The target was the UPF0735 ACT domain-containing protein F3D3_1966 from Eubacteriales, and the sequence used may represent one domain of it. The binding site comprised an exposed strand, an adjacent helix and their neighbouring loops.

Target sequence: MDKGKFLLIHIDVLPEVFIKVVEAKTLLKEGKSTSVSDAVKKVGISRSTFYKYNDFVFALGDGVIGKKATVSMNLDHHSGRLSKVLDCIAHNNGNIMTISQSSPIDLMANVTITIDISEMTNSFTTLSNELKNIEGVHKFSLLGIE

Starting minibinder, 63 residues: MSEITKRYTFELKDEDGRPYEFELEIRFNLDDGSVTPTLYGLNIKTPKELKKVKKFFFFFFFN

Predicted complex (target, then binder):
């Protein structure tokens, strides 16, 4: 693992303080707060905590972390599952670069898709949640961002 | 581990008539007989472009 590189950490195991730092950054970016003092008050962290982590913690799609996300999922055997997944990505302005599908095991096929997310209008988190909610999509995971 | 890989290059035109080149890779696992198709080098930005890829290449995928 290269020193000074970023890690991808699932929000369920991420300490809440980092989530709050990202929330405060989002308030400032969207203009819902016009000062750091206001933003940190709204999300429940100190100004010192915010500045401590500001340069180290980012939302996906901020342009600081890679432009290409690779996702993995298992699709069941029902007709049109892969097509619906790809439609969802395209409707979110994800640029589809690679599609790979393994041979089915027990009528479930693993699909891996690489998506250029640099020009997406919605966050990658929004896209990920939509993909997870598609009927027939199982074991959705983010393999990496480059 | 025993594996054979075959690659094929294809060209389509986008909505603007610009050439669009991509690859189909088919990996054959000789140990278990599995076949893994991969399309890469794609640049699908619109649902219309996606429809073209679906029409020509989804025969290689379990859909």
């Amino acid at each position: 693992m290269d020193k000074g590189k970023f890690l991808l950490i699932h929000i369920d195991v991420l300490p809440e303080v980092f989530i709050k730092v990202v929330e405060a950054k989002t308030l400032l970016k969207e203009g819902k707060s016009t000062s750091v003092s206001d933003a940190v008050k709204k999300v429940g962290i100190s100004r010192s905590t915010f500045y401590k982590y500001n340069d180290f913690v980012f939302a996906l799609g901020d342009g600081v972390i890679g432009k290409k996300a690779t996702v993995s999922m298992n699709l069941d055997h029902h007709s049109g599952r892969l097509s619906k997944v790809l439609d969802c990505i395209a409707h979110n302005n994800g640029n589809i670069m690679t599609i790979s599908q393994s041979s089915p095991i027990d009528l479930m096929a693993n699909v891996t898709i690489t998506i250029d997310i640099s020009e997406m209008t919605n966050s990658f988190t929004t896209l990920s949640n939509e993909l997870k909610n598609i009927e027939g999509v199982h074991k959705f995971s983010l393999l990496g961002i480059e | 581990m025993s594996e054979i890989t075959k690659r094929y290059t294809f060209e389509l035109k986008d909505e603007d008539g610009r050439p669009y080149e991509f690859e189909l890779e088919i990996r054959f696992n000789l140990d278990d007989g599995s076949v893994t198709p991969t399309l890469y080098g794609l640049n699908i930005k619109t649902p219309k472009e996606l429809k073209k890829v679906k029409k020509f290449f989804f025969f290689f995928f379990f859909n």

The binder's third strand and the following loop paired with target residues Asn95 to Ser103, while its helix and phenylalanine-rich tail lay against the target helix around Leu82 and Leu86. All structures and outcomes were computed rather than measured, so each statement about binding is a prediction from a modelled interface. Substitutions were made only in the binder, each time in the reference, meaning the best design so far.

## Step 1

L39K with K45R gave a large predicted loss. In the reference, the backbone of strand residue Leu39 bonded to target Ile99, and loop residue Lys45 rested on target Asn95. The variant could not be placed reliably, leaving the cause unresolved.

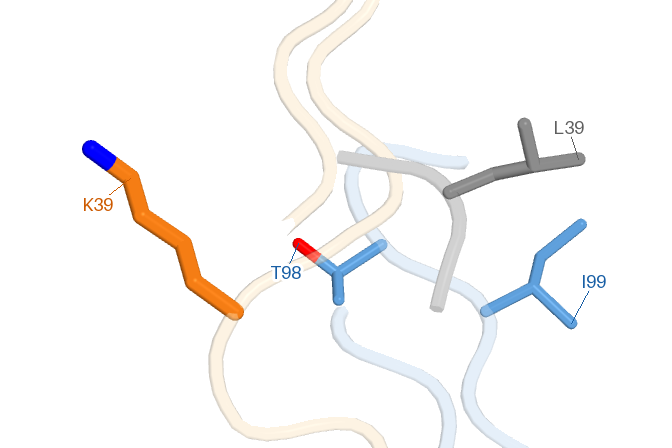
L39K overlaid on the reference pose near target Thr98 and Ile99, with the old side chain gray, the new one orange and target residues blue. Only one of the repeated predictions is pictured each time, with dashes for its possible hydrogen bonds; the text goes by what most predictions agree on, which may be fewer bonds.

## Step 2

Predicted affinity was much lower with V35I and I44F. Strand residue Ile35 added a backbone bond to target Ser103. In the loop, Phe44 still touched target Ile96 but lost the backbone bond Ile44 had made to it, perhaps because the ring crowded the pairing. Binder Phe62 also lost its bond to target Gln101.

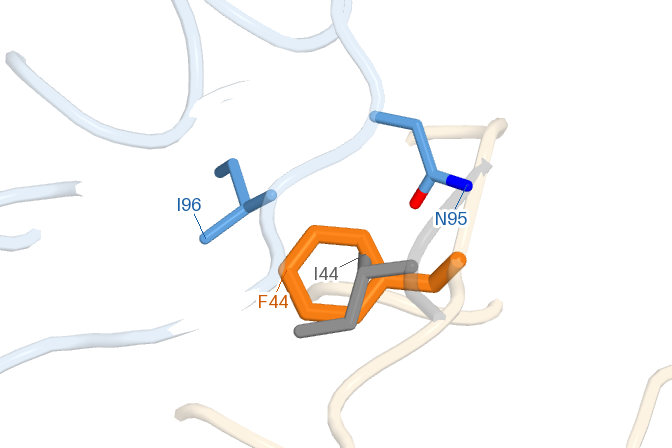
I44F beside target Asn95 and Ile96.

## Step 3

K54E and F61L produced a large predicted loss. Helix residue Lys54 had bonded to target Ser83 and formed a salt bridge with Asp87, while tail residue Phe61 had covered target Leu82 and Ile99 to Gln101. No dependable pose emerged, but charge repulsion and reduced hydrophobic coverage were both plausible causes.

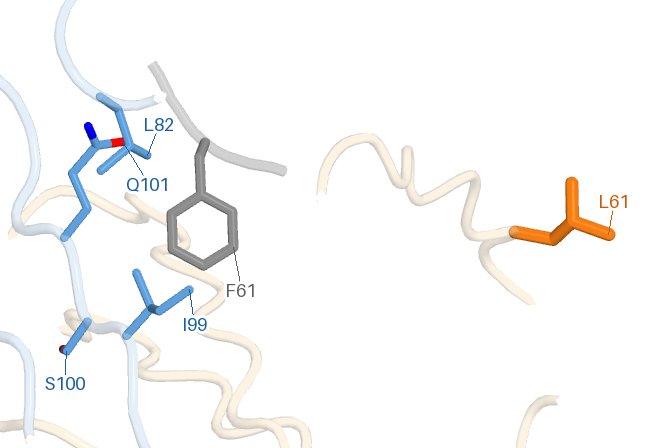
F61L overlaid on the reference pose near target Leu82, Ile99 and Gln101.

## Step 4

With V35S and L42I, predicted affinity fell sharply. Val35 had made a backbone bond to target Ser103, and loop residue Leu42 had nestled against target Ile96, Met97 and Ile99. The variant's placement was uncertain; serine's weaker strand preference or isoleucine's different branching may have disturbed the pairing.

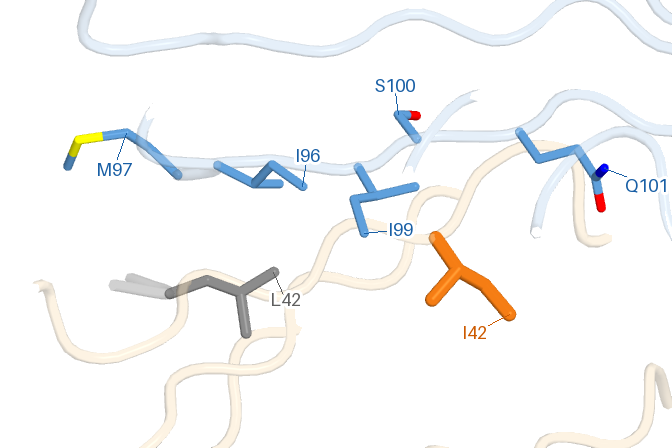
L42I overlaid on the reference pose near target Ile96, Met97 and Ile99.

## Step 5

N43G and F62E lowered predicted affinity. Loop residue Gly43 traded asparagine's bond to target Asn95 for a backbone bond to Ile96. Phe62 had lain against target Gln101 and Pro104, whereas Glu62 only grazed target Ser79 to Ser83, suggesting that a carboxylate replaced the ring poorly.

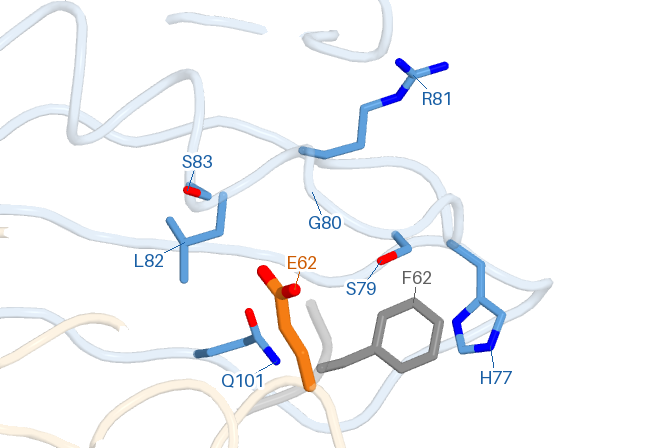
F62E with target Ser79 to Ser83 and Gln101.

## Step 6

L39M and L50I brought a predicted gain, and this variant became the reference. Met39 kept the backbone bond to target Ile99, and helix residue Ile50 sat against target Leu86 and Asp87 as leucine had. Binder Lys54 lost its hydrogen bond and salt bridge, so the contacts did not explain the gain.

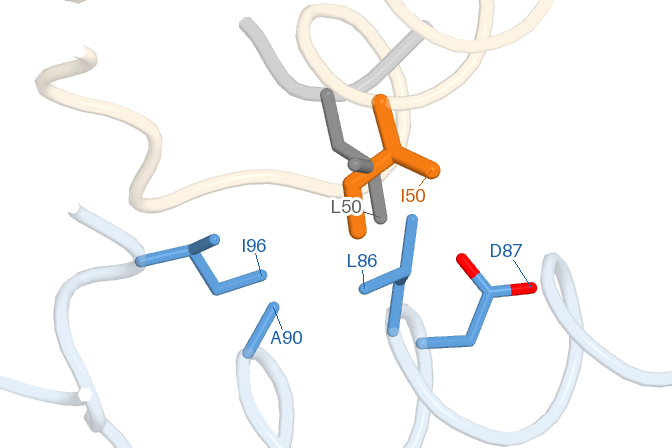
L50I beside target Leu86, Asp87, Ala90 and Ile96.

## Step 7

Predicted affinity was lower after M39L and I44L. Both leucines preserved the earlier contacts, position 39 with target Ile99 and position 44 with target Asn95 and Ile96. Binder Pro47 even gained contact with target Asp87. Any penalty presumably lay in finer details of shape or backbone preference.

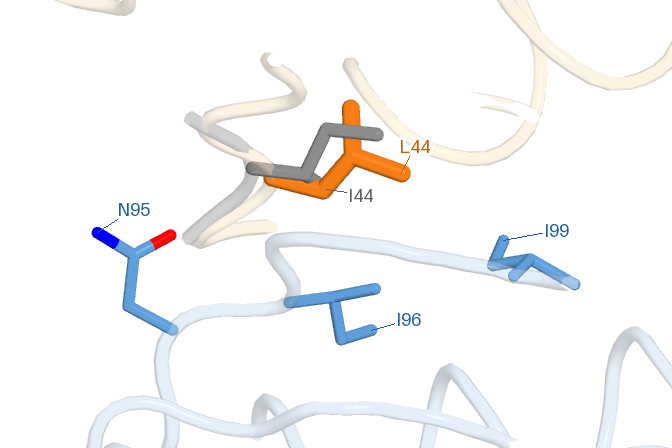
I44L beside target Asn95, Ile96 and Ile99.

## Step 8

Combining M39L with K54L caused a large predicted loss. The backbone bond from position 39 to target Ile99 persisted, and Leu54 reached target Leu82 and Leu86, where lysine had only brushed Ser83. Added hydrophobic contact was thus insufficient. Two losses involving M39L hinted that methionine was preferable, although neither isolated it.

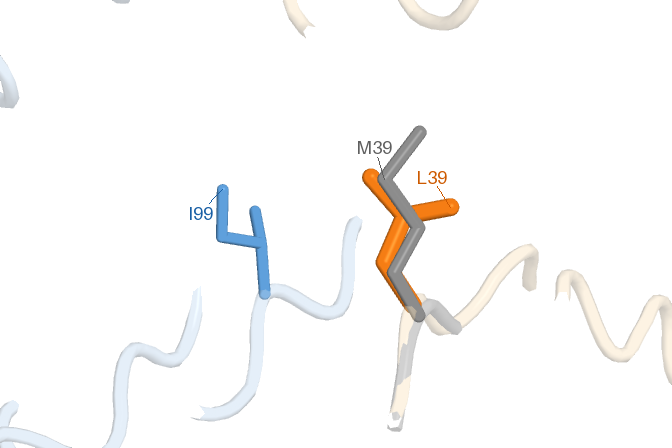
M39L beside target Ile99.

## Step 9

S34E and F61Y left predicted affinity far lower. Ser34, on the binder strand, had scarcely reached target Ser103, and Phe61 had rested on target Gln101. Burying tyrosine's hydroxyl might have been costly, but without a reliable pose this could not be distinguished from the effect of the new charge.

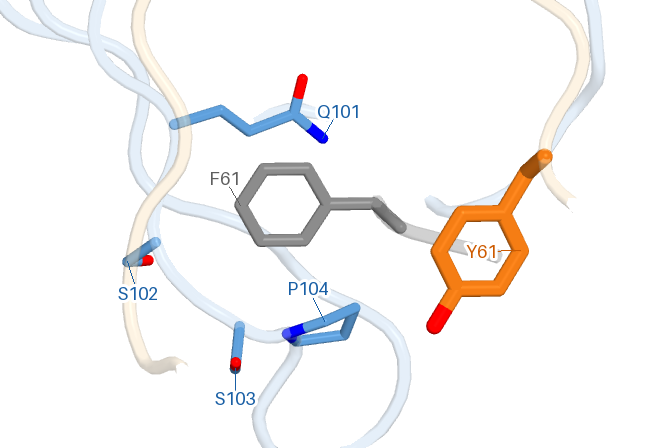
F61Y overlaid on the reference pose near target Gln101 to Pro104.

## Step 10

Predicted affinity was higher with S34L and P37I, which were carried into the reference. Leu34 made only glancing contact with target Ser102 and Ser103, and Ile37 retained the backbone bond to target Gln101. Between them, binder Thr36 gained a hydrogen bond to target Ser102. Isoleucine supplies the backbone NH that proline lacks and favors strands, so it may have regularized the pairing, although Leu34 could also have contributed.

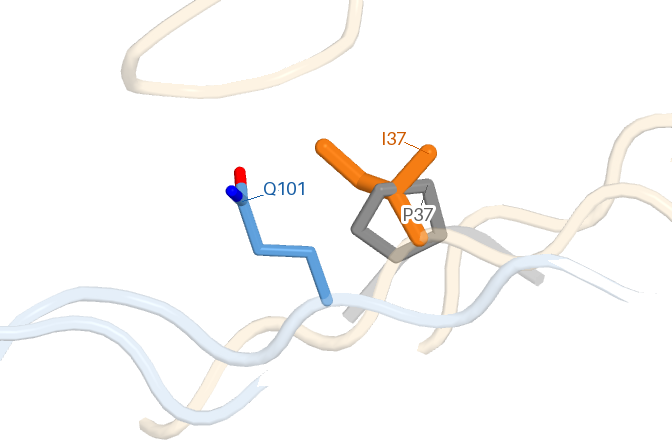
P37I beside target Gln101.

## Step 11

A large predicted loss followed T36I and K55P, and the variant found no convincing pose. Ile36 lacked the hydroxyl of Thr36, which had bonded to target Ser102. Lys55 had no steady target contact, but proline there could have broken the binder helix.

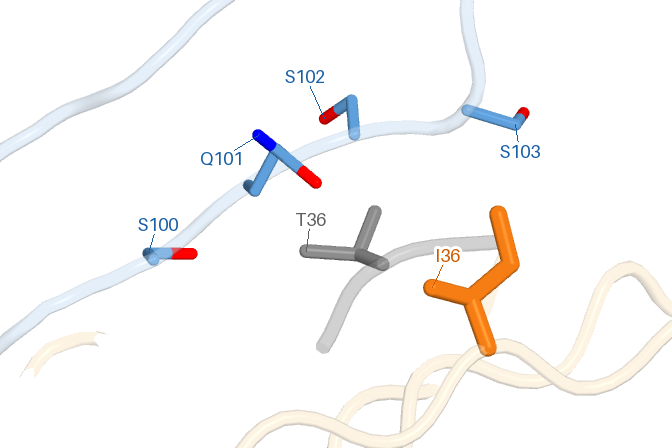
T36I overlaid on the reference pose near target Ser100 to Ser103.

## Step 12

I50M and F62M reduced predicted affinity. Met50 kept target Leu86 and exchanged Asp87 for Ala90 and Ile96. In this reference, Phe62 occupied a pocket formed by target Asp76, His77, Pro104 and Leu107 to Ala109; Met62 merely skimmed target His77 to Ser79. New polar contacts from binder Lys54 and Asn63 apparently did not compensate.

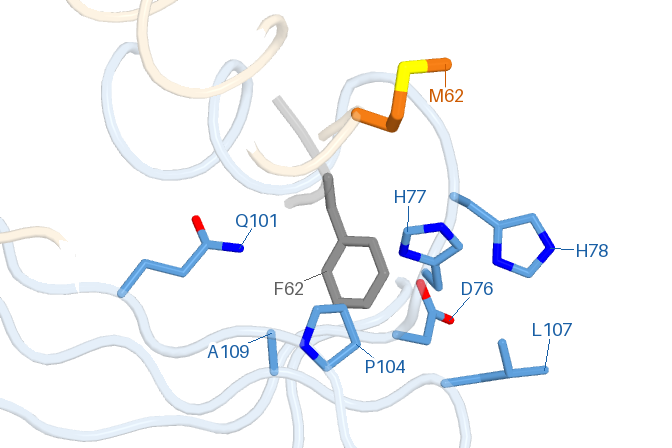
F62M with target Asp76, His77, Pro104, Leu107 and Ala109.

## Step 13

Predicted affinity dropped steeply with L34R and L42A. Arg34 improved on leucine's glancing contact, bonding to the target Ser103 backbone and touching Ile105. Ala42, however, gave up leucine's hydrophobic contacts and its backbone bond to target Met97. Binder Ile50 also left target Leu86 and Asp87, consistent with Leu42 anchoring this region.

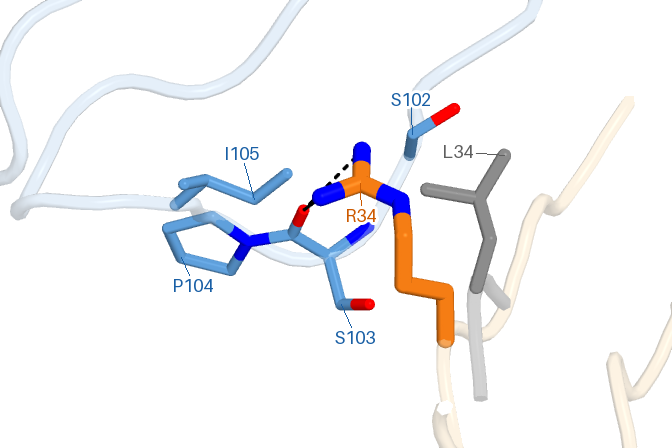
L34R beside target Ser102 to Ile105.

## Step 14

T38R together with M39Q yielded a large predicted loss. Thr38 had touched and hydrogen-bonded to target Ser100, next to the Met39 backbone bond with target Ile99. Two long polar side chains may have unsettled the middle of the strand, though the pose was too uncertain to tell.

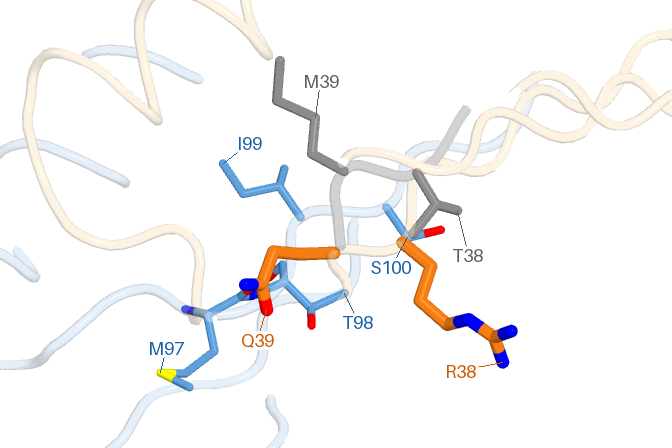
T38R and M39Q overlaid on the reference pose near target Met97 to Ser100.

## Step 15

For L42I and F62I, predicted affinity was much lower. Ile42 kept leucine's packing partners and added target Thr98, but both it and binder Gly41 lost their backbone bonds to target Met97. Ile62 left the pocket, retaining only marginal contact with target His77. Branching near the backbone seemed to suit neither position.

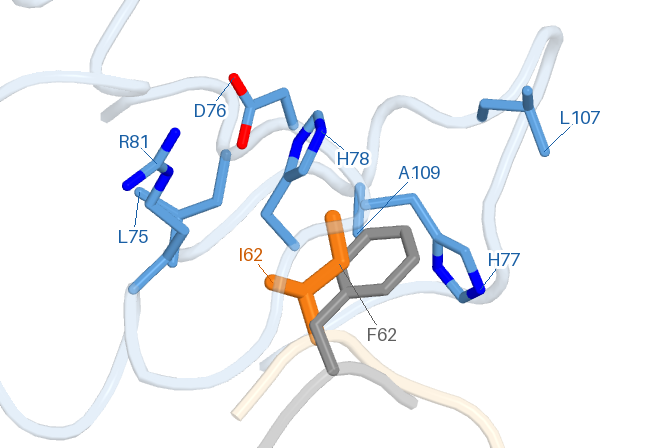
F62I with target Asp76, His77, Leu107 and Ala109.

## Step 16

V35A and K54A resulted in a predicted loss. Ala35 preserved valine's backbone bonds to target Ser103, and Ala54 settled against target Leu82 and Ser83, where lysine had made little contact. Binder Ile44 lost its bonds to target Asn95 and Ile96, suggesting that closer helix packing came at the expense of backbone pairing.

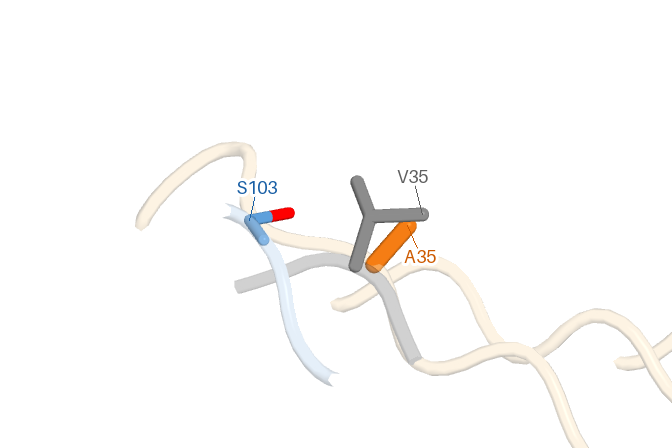
V35A beside target Ser103.

## Step 17

L42M and F57Q lowered predicted affinity greatly. Leu42 had packed against target Ile96, Met97 and Ile99, and helix residue Phe57 had covered target Leu82 and Leu86. No trustworthy pose was obtained, but polar glutamine was probably a poor partner for those leucines, and methionine may also have fitted less well.

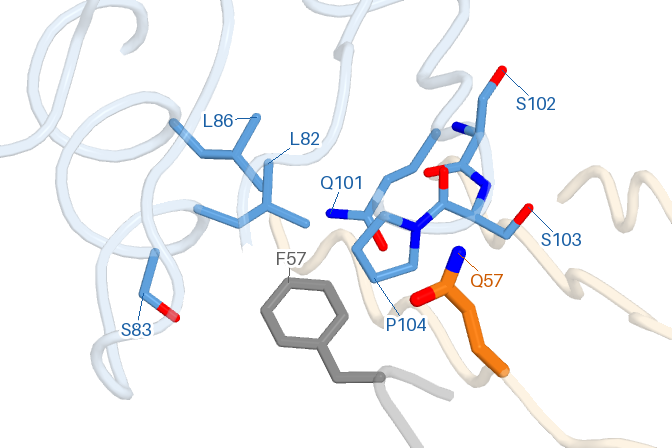
F57Q overlaid on the reference pose near target Leu82, Ser83 and Leu86.

## Step 18

K45L with F62G led to a large predicted loss. Leu45 contacted target Ile96, whereas lysine had lain on Asn95, and Gly62 had no side chain to fill the pocket. The binder shifted along the target strand: Val35 moved from target Ser103 to Gln101, and Thr36 from target Ser102 to Ser100. Phe62 may therefore have helped hold the register.

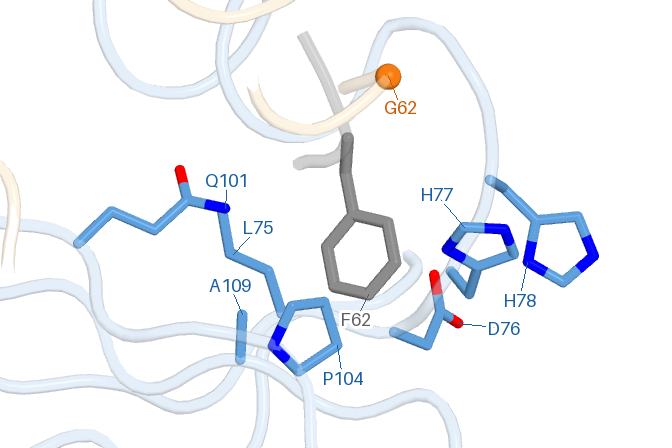
F62G with target Asp76, His77, Pro104 and Ala109.

## Overall design and target preferences

The best design came from step 10 and carried S34L, P37I, L39M and L50I. Its predicted affinity was much higher than that of the start, and its interface was modelled with confidence.

Final sequence: MSEITKRYTFELKDEDGRPYEFELEIRFNLDDGLVTITMYGLNIKTPKEIKKVKKFFFFFFFN

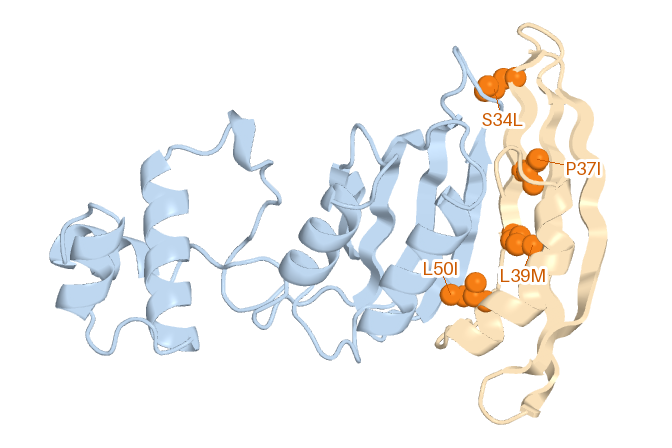
The final complex, with the target pale blue, the binder pale orange and side chains differing from the start as orange spheres.

Because substitutions came in pairs, preferences at single positions remained inferences. The predictions favored continuous backbone pairing of binder residues 35 to 44 with target Ser103 to Asn95. Within that stretch, they favored strand-forming isoleucine at 37, methionine at 39, small hydroxyl side chains at 36 and 38 facing target Ser102 and Ser100, and aliphatic Leu42 and Ile44 against target Ile96.

They also favored hydrophobic cover of target Leu82 and Leu86 by binder Ile50, Phe57 and Phe60, with Phe61 along target Gln101 to Pro104 and the Phe62 ring in the adjoining loop pocket. Every variant replacing Leu42, Lys54 or Phe62 had lower predicted affinity. The models further argued against long polar residues in mid-strand, proline within the helix, and extra side-chain contacts gained at the cost of backbone pairing.